Scientist: The target is an EVE domain-containing protein from Chloroflexota.

Target sequence: MINYWMVSIPQSKYEIFIKNKDKQIEFTKKYQKRVKRIEVDDRIIIYIKDIKKWIMSATIISPAKSIIKSRWSDDITDYIYGVNLNIDKKLDESDAIDATYIAPSLEYLKKWLPYHWELAFYESMHILSSRDFKLIESEMNRG

Starting minibinder sequence: SREEIIEYLKAILILLHRHKQYIVNAPYMSPELKEAKEEVDELVEEVKKSPNNLKEVIEKLEKIADKVEDLYWEQREELEQ

Predicted complex (target, then binder):
Amino acid sequence: MINYWMVSIPQSKYEIFIKNKDKQIEFTKKYQKRVKRIEVDDRIIIYIKDIKKWIMSATIISPAKSIIKSRWSDDITDYIYGVNLNIDKKLDESDAIDATYIAPSLEYLKKWLPYHWELAFYESMHILSSRDFKLIESEMNRG
Amino acid sequence: SREEIIEYLKAILILLHRHKQYIVNAPYMSPELKEAKEEVDELVEEVKKSPNNLKEVIEKLEKIADKVEDLYWEQREELEQ
Repeated sequence: MINYWMVSIPQSKYEIFIKNKDKQIEFTKKYQKRVKRIEVDDRIIIYIKDIKKWIMSATIISPAKSIIKSRWSDDITDYIYGVNLNIDKKLDESDAIDATYIAPSLEYLKKWLPYHWELAFYESMHILSSRDFKLIESEMNRG
Repeated sequence: SREEIIEYLKAILILLHRHKQYIVNAPYMSPELKEAKEEVDELVEEVKKSPNNLKEVIEKLEKIADKVEDLYWEQREELEQ
């Protein structure tokens, strides 16, 4: 059974992620319960909080693992879980998908006021329906 | 203070979005999920009428959202059997 995730991260963490050959995203202890539900072959979309855009779709290629040394923080107690990805689609920032135009069409956001949708992506890790994931990924493939 | 109230309201909205995300994605509407949805609806109405005790509302919402997340995964595991 495939899970579809959205991971919301600051641009600074995305830049660290993309610079390393080993594509690892990291999670704090707050997300322990959700991180333990990640399985190999799950799909993921990366949302960059600073610019409010979706920039990447990827496939999870490792189980979640405890990490001793974070790439995202010098404080070893911050990010304690890591997950490795294989990139499926990567956009440049200029081509990244502005969530403003698509967020109102997502299943769990359709009935919310437009001015509050940004808070729906505030947490680092979200479960998406297959429909919502495919809607976002289809925008990344337009071209 | 005004800043403190704004931060509490933001936390409430974040929890409401998390709650809805798991409700919408759940394989089916169980009596437990329906009860949780009704409890959240009541809390939202309480906040709309009077934004008092926002910290207590956040604590209640966190517990309900955690329960809903657990129910979601229980339903997913049930379908795999």

All the structures and outcomes we discuss are computed predictions, not laboratory measurements.

The first design mutates the binder with Q21R and K60E. In helix 1, Q21 lies against target Y108, H126 and I127 and hydrogen-bonds to the I127 backbone. K60, in helix 3, has no lasting target contact. What happens?

Colleague: The calculation favors this design, which becomes the baseline. R21 keeps those three neighbors, hydrogen-bonds to the backbone of target A120 instead, and forms a salt bridge with target E123, which binder I14 stops touching. E60 stays out of the interface, so the new charge pair is the likelier cause.

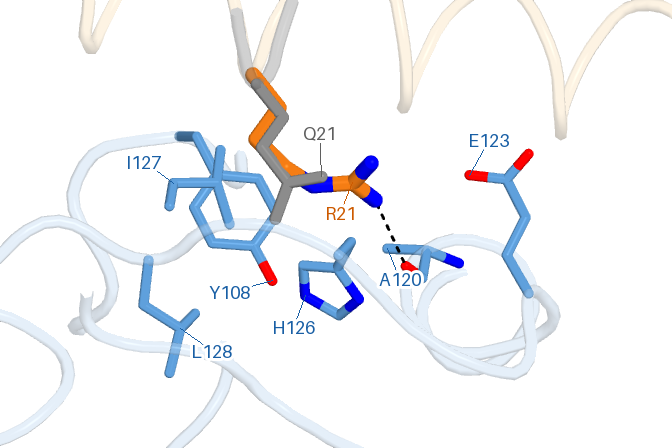
Q21R, with the old side chain gray, the new one orange, and target residues including Y108, A120 and E123 blue. Here and below, any dashes link polar atoms that lie close in one sampled model; only those that persist from model to model count as bonds in the text.

Scientist: What about R21E, D70P and R76E? Binder R21 pairs with target E123. In helix 3, D70 pairs with target K33, and R76 touches target M1 and hydrogen-bonds to N3.

Colleague: They are strongly disfavored, and no reliable binding arrangement is predicted. Glutamate at 21 may repel target E123, while proline removes a charge and could distort helix 3.

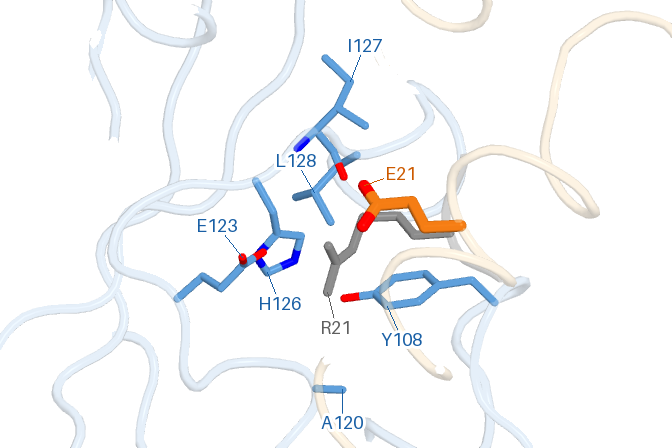
R21E overlaid on the baseline pose, near target Y108, E123 and H126.

Scientist: And K20Q with V24S, in helix 1? K20 rests on target Y108 and hydrogen-bonds to its backbone, while V24 meets target E107 and Y108.

Colleague: The calculation is essentially indifferent, so the baseline stays. Q20 loses the hydrogen bond but lies against target Y108, K111 and W112, while S24 only grazes Y108. Binder H17 and V44 gain contact with target W112, and binder D41 pairs with target K111. Gains and losses may cancel.

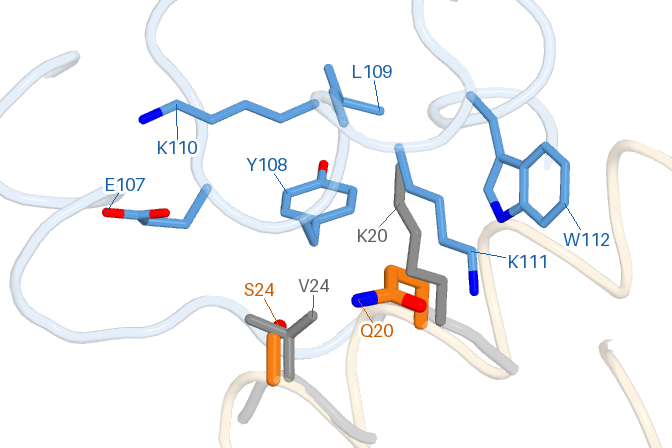
K20Q and V24S beside target E107, Y108, K111 and W112.

Scientist: Suppose K20Q comes with L13I, H17Y and N25L, all in helix 1. K20 has its hold on target Y108, L13 touches target H116 and L119, H17 touches target L119 and A120, and N25 skims target I127, L128 and S129.

Colleague: This set is favored, and all four mutations enter the baseline. Y17 fits against target L109, W112, H116 and A120 and hydrogen-bonds to the W112 backbone. L25 settles onto the stretch that asparagine only skimmed. I13 keeps the same partners, and Q20 again meets target Y108, K111 and W112. Better burial of nonpolar surface at 17 and 25 is a plausible reason, though neither is isolated.

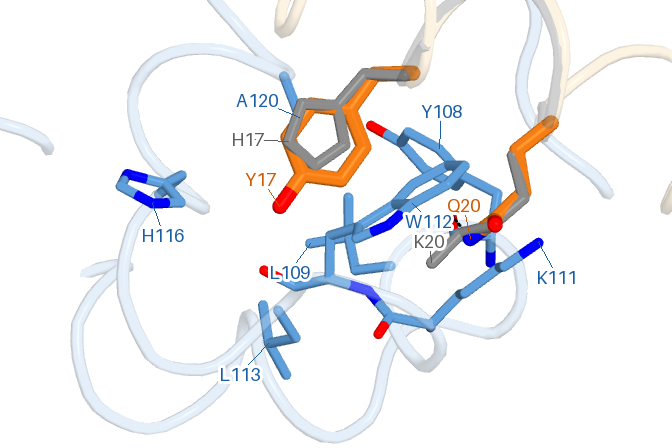
H17Y and K20Q among target Y108, L109, K111, W112 and A120.

Scientist: How do V24Y, E69N and D70E fare? V24 touches target E107, while E69 and D70 in helix 3 form salt bridges with target R34 and K33, respectively.

Colleague: The calculation strongly disfavors them and cannot place the binder with confidence. Asparagine removes the charge facing target R34, and tyrosine may crowd position 24. D70E keeps its charge but alters its reach.

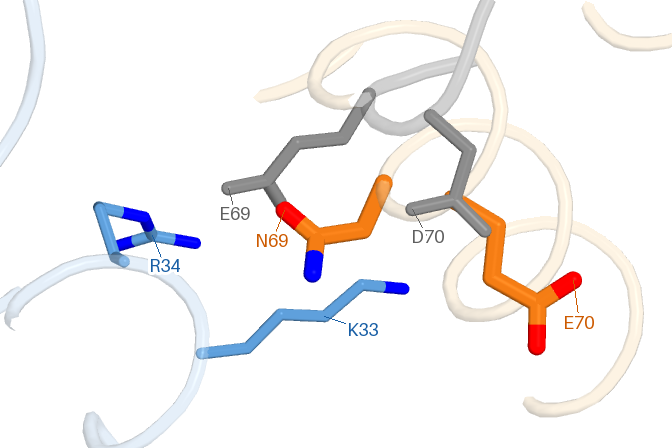
E69N and D70E overlaid on the baseline pose, with target K33 and R34.

Scientist: Next come Y17A and E69R. Binder Y17 sits among target L109, W112, H116 and A120, and binder E69 pairs with target R34.

Colleague: That design is heavily disfavored, with no dependable pose. Alanine probably leaves a gap where the ring was, and arginine would put a positive charge opposite target R34.

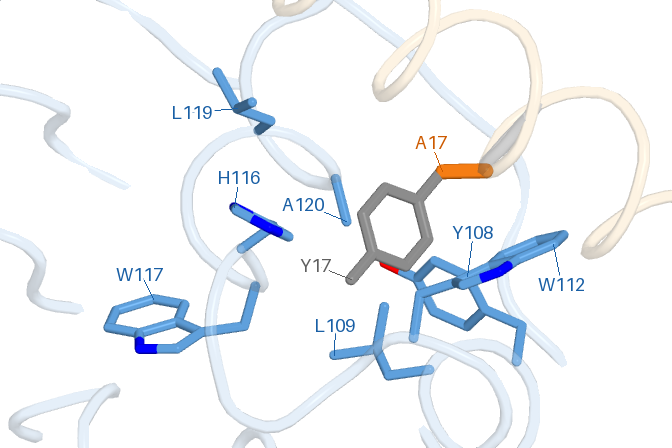
Y17A superimposed on the baseline pose, near target L109, W112 and A120.

Scientist: What of Y17R, R21P and D70P? Y17 hydrogen-bonds to the backbone of target W112, while binder R21 and D70 pair with target E123 and K33.

Colleague: They are disfavored by a wide margin, and the binder's position becomes uncertain. Proline lacks the backbone NH that helical hydrogen bonding needs, so both contacting helices may suffer. The effect of R17 cannot be separated out.

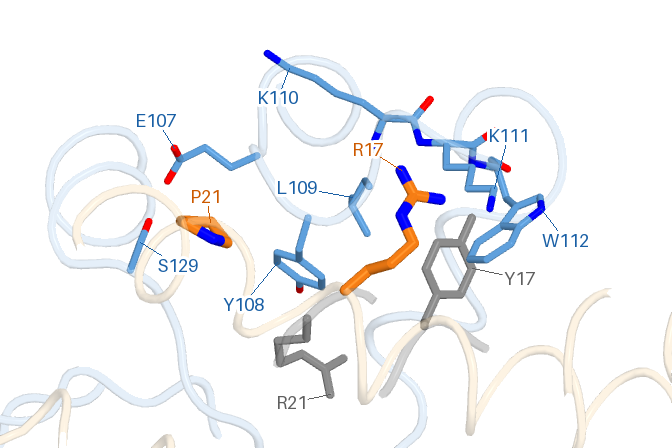
Y17R and R21P overlaid on the baseline pose, beside target Y108, L109 and W112.

Scientist: Consider Y17W, R21E, L25R and E69D. Binder Y17 and L25 cover the patches around target W112 and I127, and binder R21 and E69 pair with target E123 and R34.

Colleague: The calculation strongly disfavors this combination, and no trustworthy complex emerges. Possible causes include repulsion between binder E21 and target E123, a charge replacing leucine's nonpolar surface, an oversized ring at 17 and a shorter acid at 69.

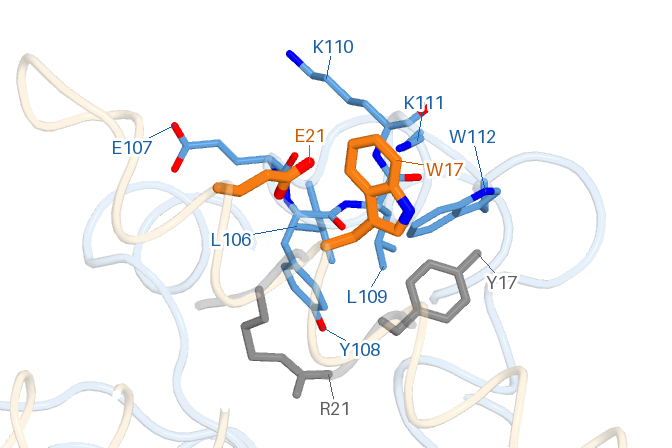
Y17W and R21E superimposed on the baseline pose, near target Y108, L109 and W112.

Scientist: And I14Y, R18S, Q20D and V24I, along helix 1? I14 touches target L119, Y122 and E123. R18 pairs with target E123, though near the like-charged R34. Q20 meets target Y108, K111 and W112, and V24 meets target E107.

Colleague: These are strongly disfavored, despite a new salt bridge from binder D66 to target K33. Y14 retains only target E123, S18 has no stable partner, and D20 and I24 merely brush target K111 and E107. Thinner contact along the helix probably explains it.

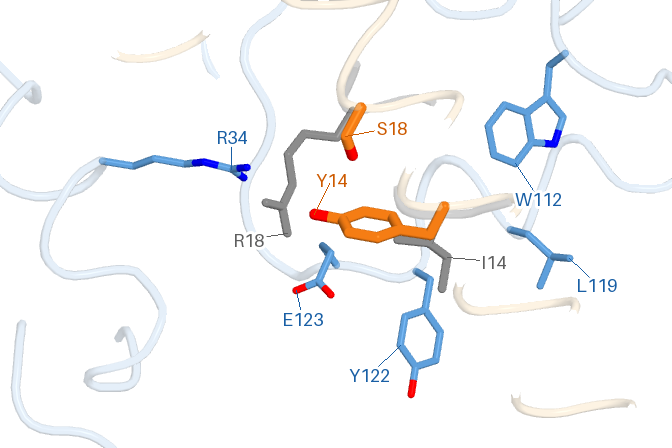
I14Y and R18S with target R34, L119, Y122 and E123.

Scientist: What follows from Y17E, R21H, Y22R and E80F? Y17 lies against target W112, R21 pairs with target E123, Y22 rests on target I127, and E80, at the end of helix 3, touches target M1.

Colleague: The design is sharply disfavored, and its contacts are too uncertain to read. Charges replacing two aromatic rings likely suit these nonpolar patches poorly, because burying a charge strips away its water.

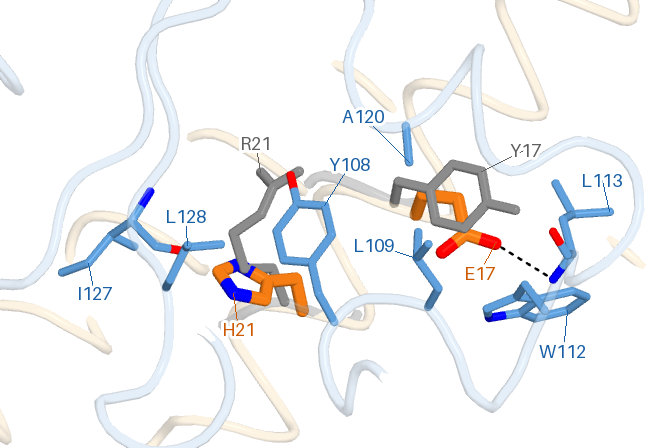
Y17E and R21H near target Y108, W112, A120 and I127.

Scientist: Take K10R, R21W, E69D and W73R. K10 in helix 1 touches target L119, and binder R21 and E69 pair with target E123 and R34. W73 in helix 3 nestles among target N3, W5, R37 and I127.

Colleague: The calculation disfavors them heavily and finds no convincing placement. Arginine at 73 would trade a broad ring for a positive charge near target R37, and tryptophan at 21 cannot form a salt bridge. Either could contribute.

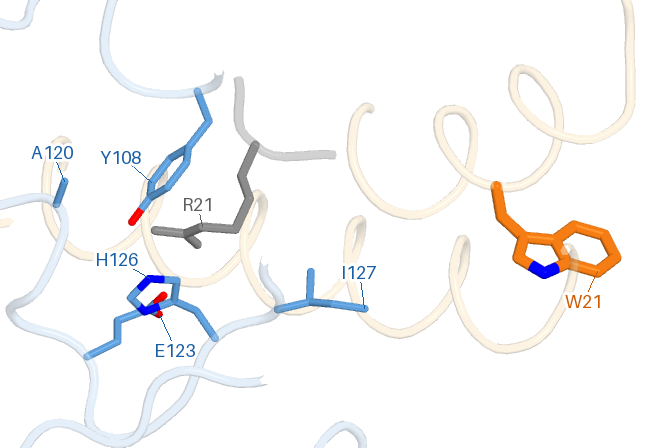
R21W overlaid on the baseline pose, with target Y108, E123 and H126.

Scientist: How about D41E, E46R and V68T? D41 in helix 2 pairs with target K111. Neither E46 in helix 2 nor V68 in helix 3 consistently touches the target.

Colleague: The design is favored and becomes the baseline. E41 keeps the salt bridge and also lies against target K111, perhaps helped by its extra methylene. R46 and T68 remain off the interface, while binder R21 and E80 lose their packing against target I127 and M1. The contacts explain the gain only partly.

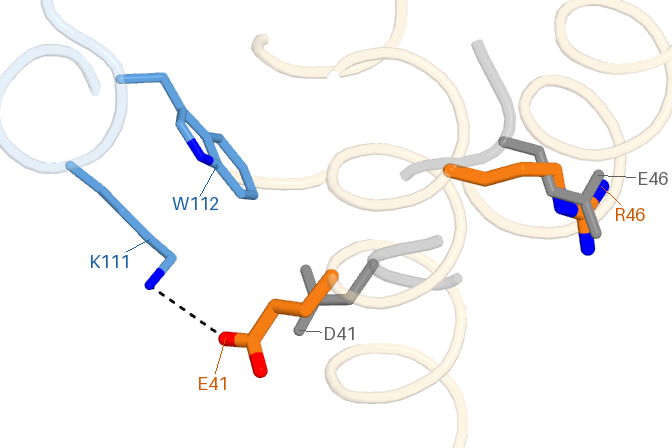
D41E and E46R, shown with target K111 and W112.

Scientist: What do Y17R, R21M and E77M do? Y17 now touches target L109, W112 and A120. R21 meets target Y108, H126, A120 and E123, with R34 nearby. E77 in helix 3 pairs with target R37.

Colleague: They are strongly disfavored by the calculation. R17 ends up near the positive target R34, M21 hardly reaches target I127, and M77 has no regular partner. Binder I14, Q20 and V24 lose target L119, K111 and Y108, respectively, though binder E80 regains target M1. Losing the ring and the salt bridges together may dislodge helix 1.

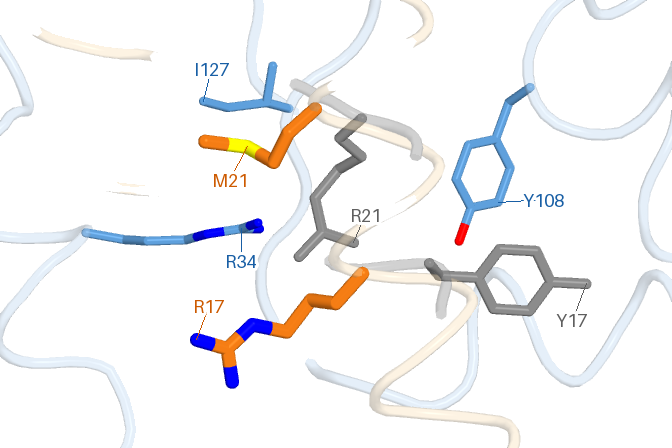
Y17R and R21M near target R34, Y108 and I127, with the old binder overlaid on the new pose.

Scientist: And Y17H with R21S? These replace the tyrosine bonded to the backbone of target W112 and the arginine paired with target E123.

Colleague: The result is about level, and the baseline is kept. H17 contacts target Y108, L109, P114 and A120, S21 touches target Y108, and binder I14 regains target E123. So neither Y17 nor R21 is indispensable here. A smaller ring may preserve enough packing, though the contacts don't fully explain why the lost bonds cost so little.

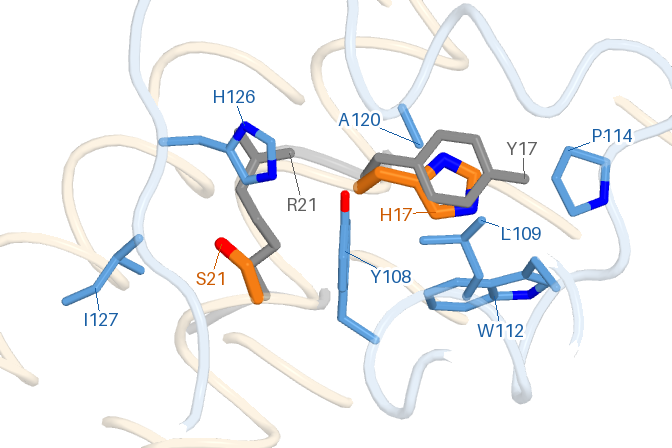
Y17H and R21S among target Y108, L109, P114 and A120.

Scientist: What if Y17H comes with I13L, R21Q and V24N? Binder Y17 and R21 have those same partners, I13 touches target L119, and V24 rests on target E107 and Y108.

Colleague: The calculation disfavors that design. L13 shifts to target W112. H17 meets target Y108, L109, W112 and A120, and Q21 meets target Y108, with hydrogen bonds to the backbones of target Y108 and I127, respectively. But N24 loses steady contact, binder I14 leaves target L119, and binder Q20 leaves target Y108 and K111. Those losses may outweigh the new bonds.

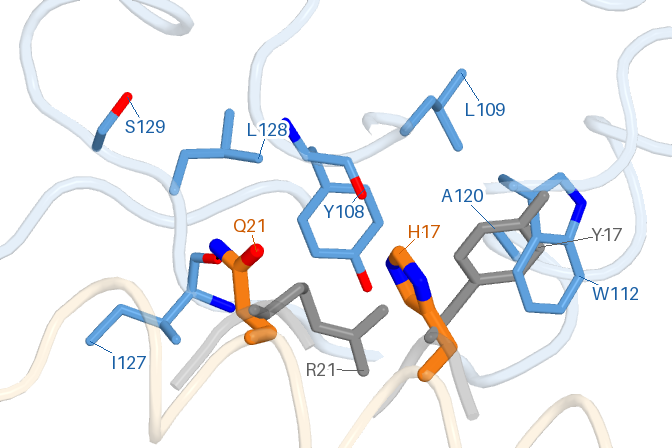
Y17H and R21Q beside target Y108, W112, A120 and I127.

Scientist: How do D70A, R76F and E80T fare in helix 3? D70 pairs with target K33, R76 touches target M1 and hydrogen-bonds to N3, and E80 just brushes target M1.

Colleague: They are disfavored. F76 lies against target M1 and N3, and T80 against M1, but the hydrogen bond disappears and A70 has no lasting contact. The added packing apparently fails to repay the lost polar interactions.

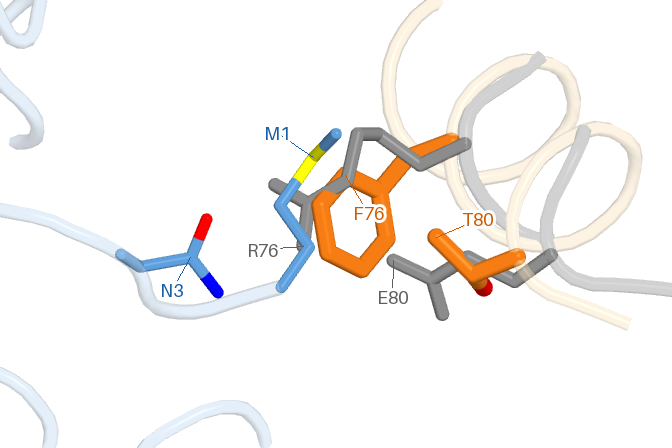
R76F and E80T next to target M1 and N3.

Scientist: Which design is best overall?

Colleague: The baseline carrying L13I, H17Y, K20Q, Q21R, N25L, D41E, E46R, K60E and V68T. The calculation strongly favors it over the start and predicts its interface with confidence.

Final sequence: SREEIIEYLKAIIILLYRHQRYIVLAPYMSPELKEAKEEVEELVERVKKSPNNLKEVIEELEKIADKTEDLYWEQREELEQ

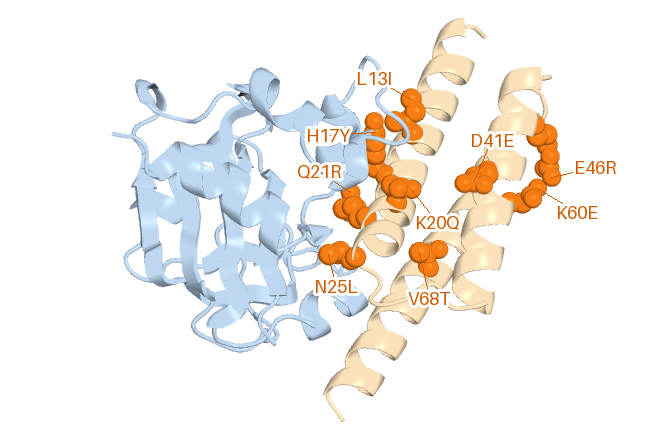
The final complex, with the target pale blue, the binder pale orange and side chains that differ from the start as orange spheres.

Scientist: So what does this target want from a binder?

Colleague: The predictions favor a largely nonpolar face on helix 1. Binder I13 and I14 cover target L119, V24 meets target Y108, and Y22 and L25 cover target I127. At 17 they favor a ring beside target L109 and A120, either tyrosine or, in one setting, histidine. Binder Q20 lies across target Y108, K111 and W112, and W73 on helix 3 supplies a broad ring against target W5 and I127.

Around that core, they favor complementary charges: binder E41, E69, D70 and E77 opposite target K111, R34, K33 and R37, and binder R18 and R21 opposite target E123, although serine at 21 is tolerated alongside H17. Binder R76 adds a hydrogen bond to target N3.

They disfavor designs with prolines in the contacting helices, charges replacing the rings or L25, acids at 20 or 21, or lost acids along helix 3. Since the mutations all come in groups, these preferences for individual positions remain inferences.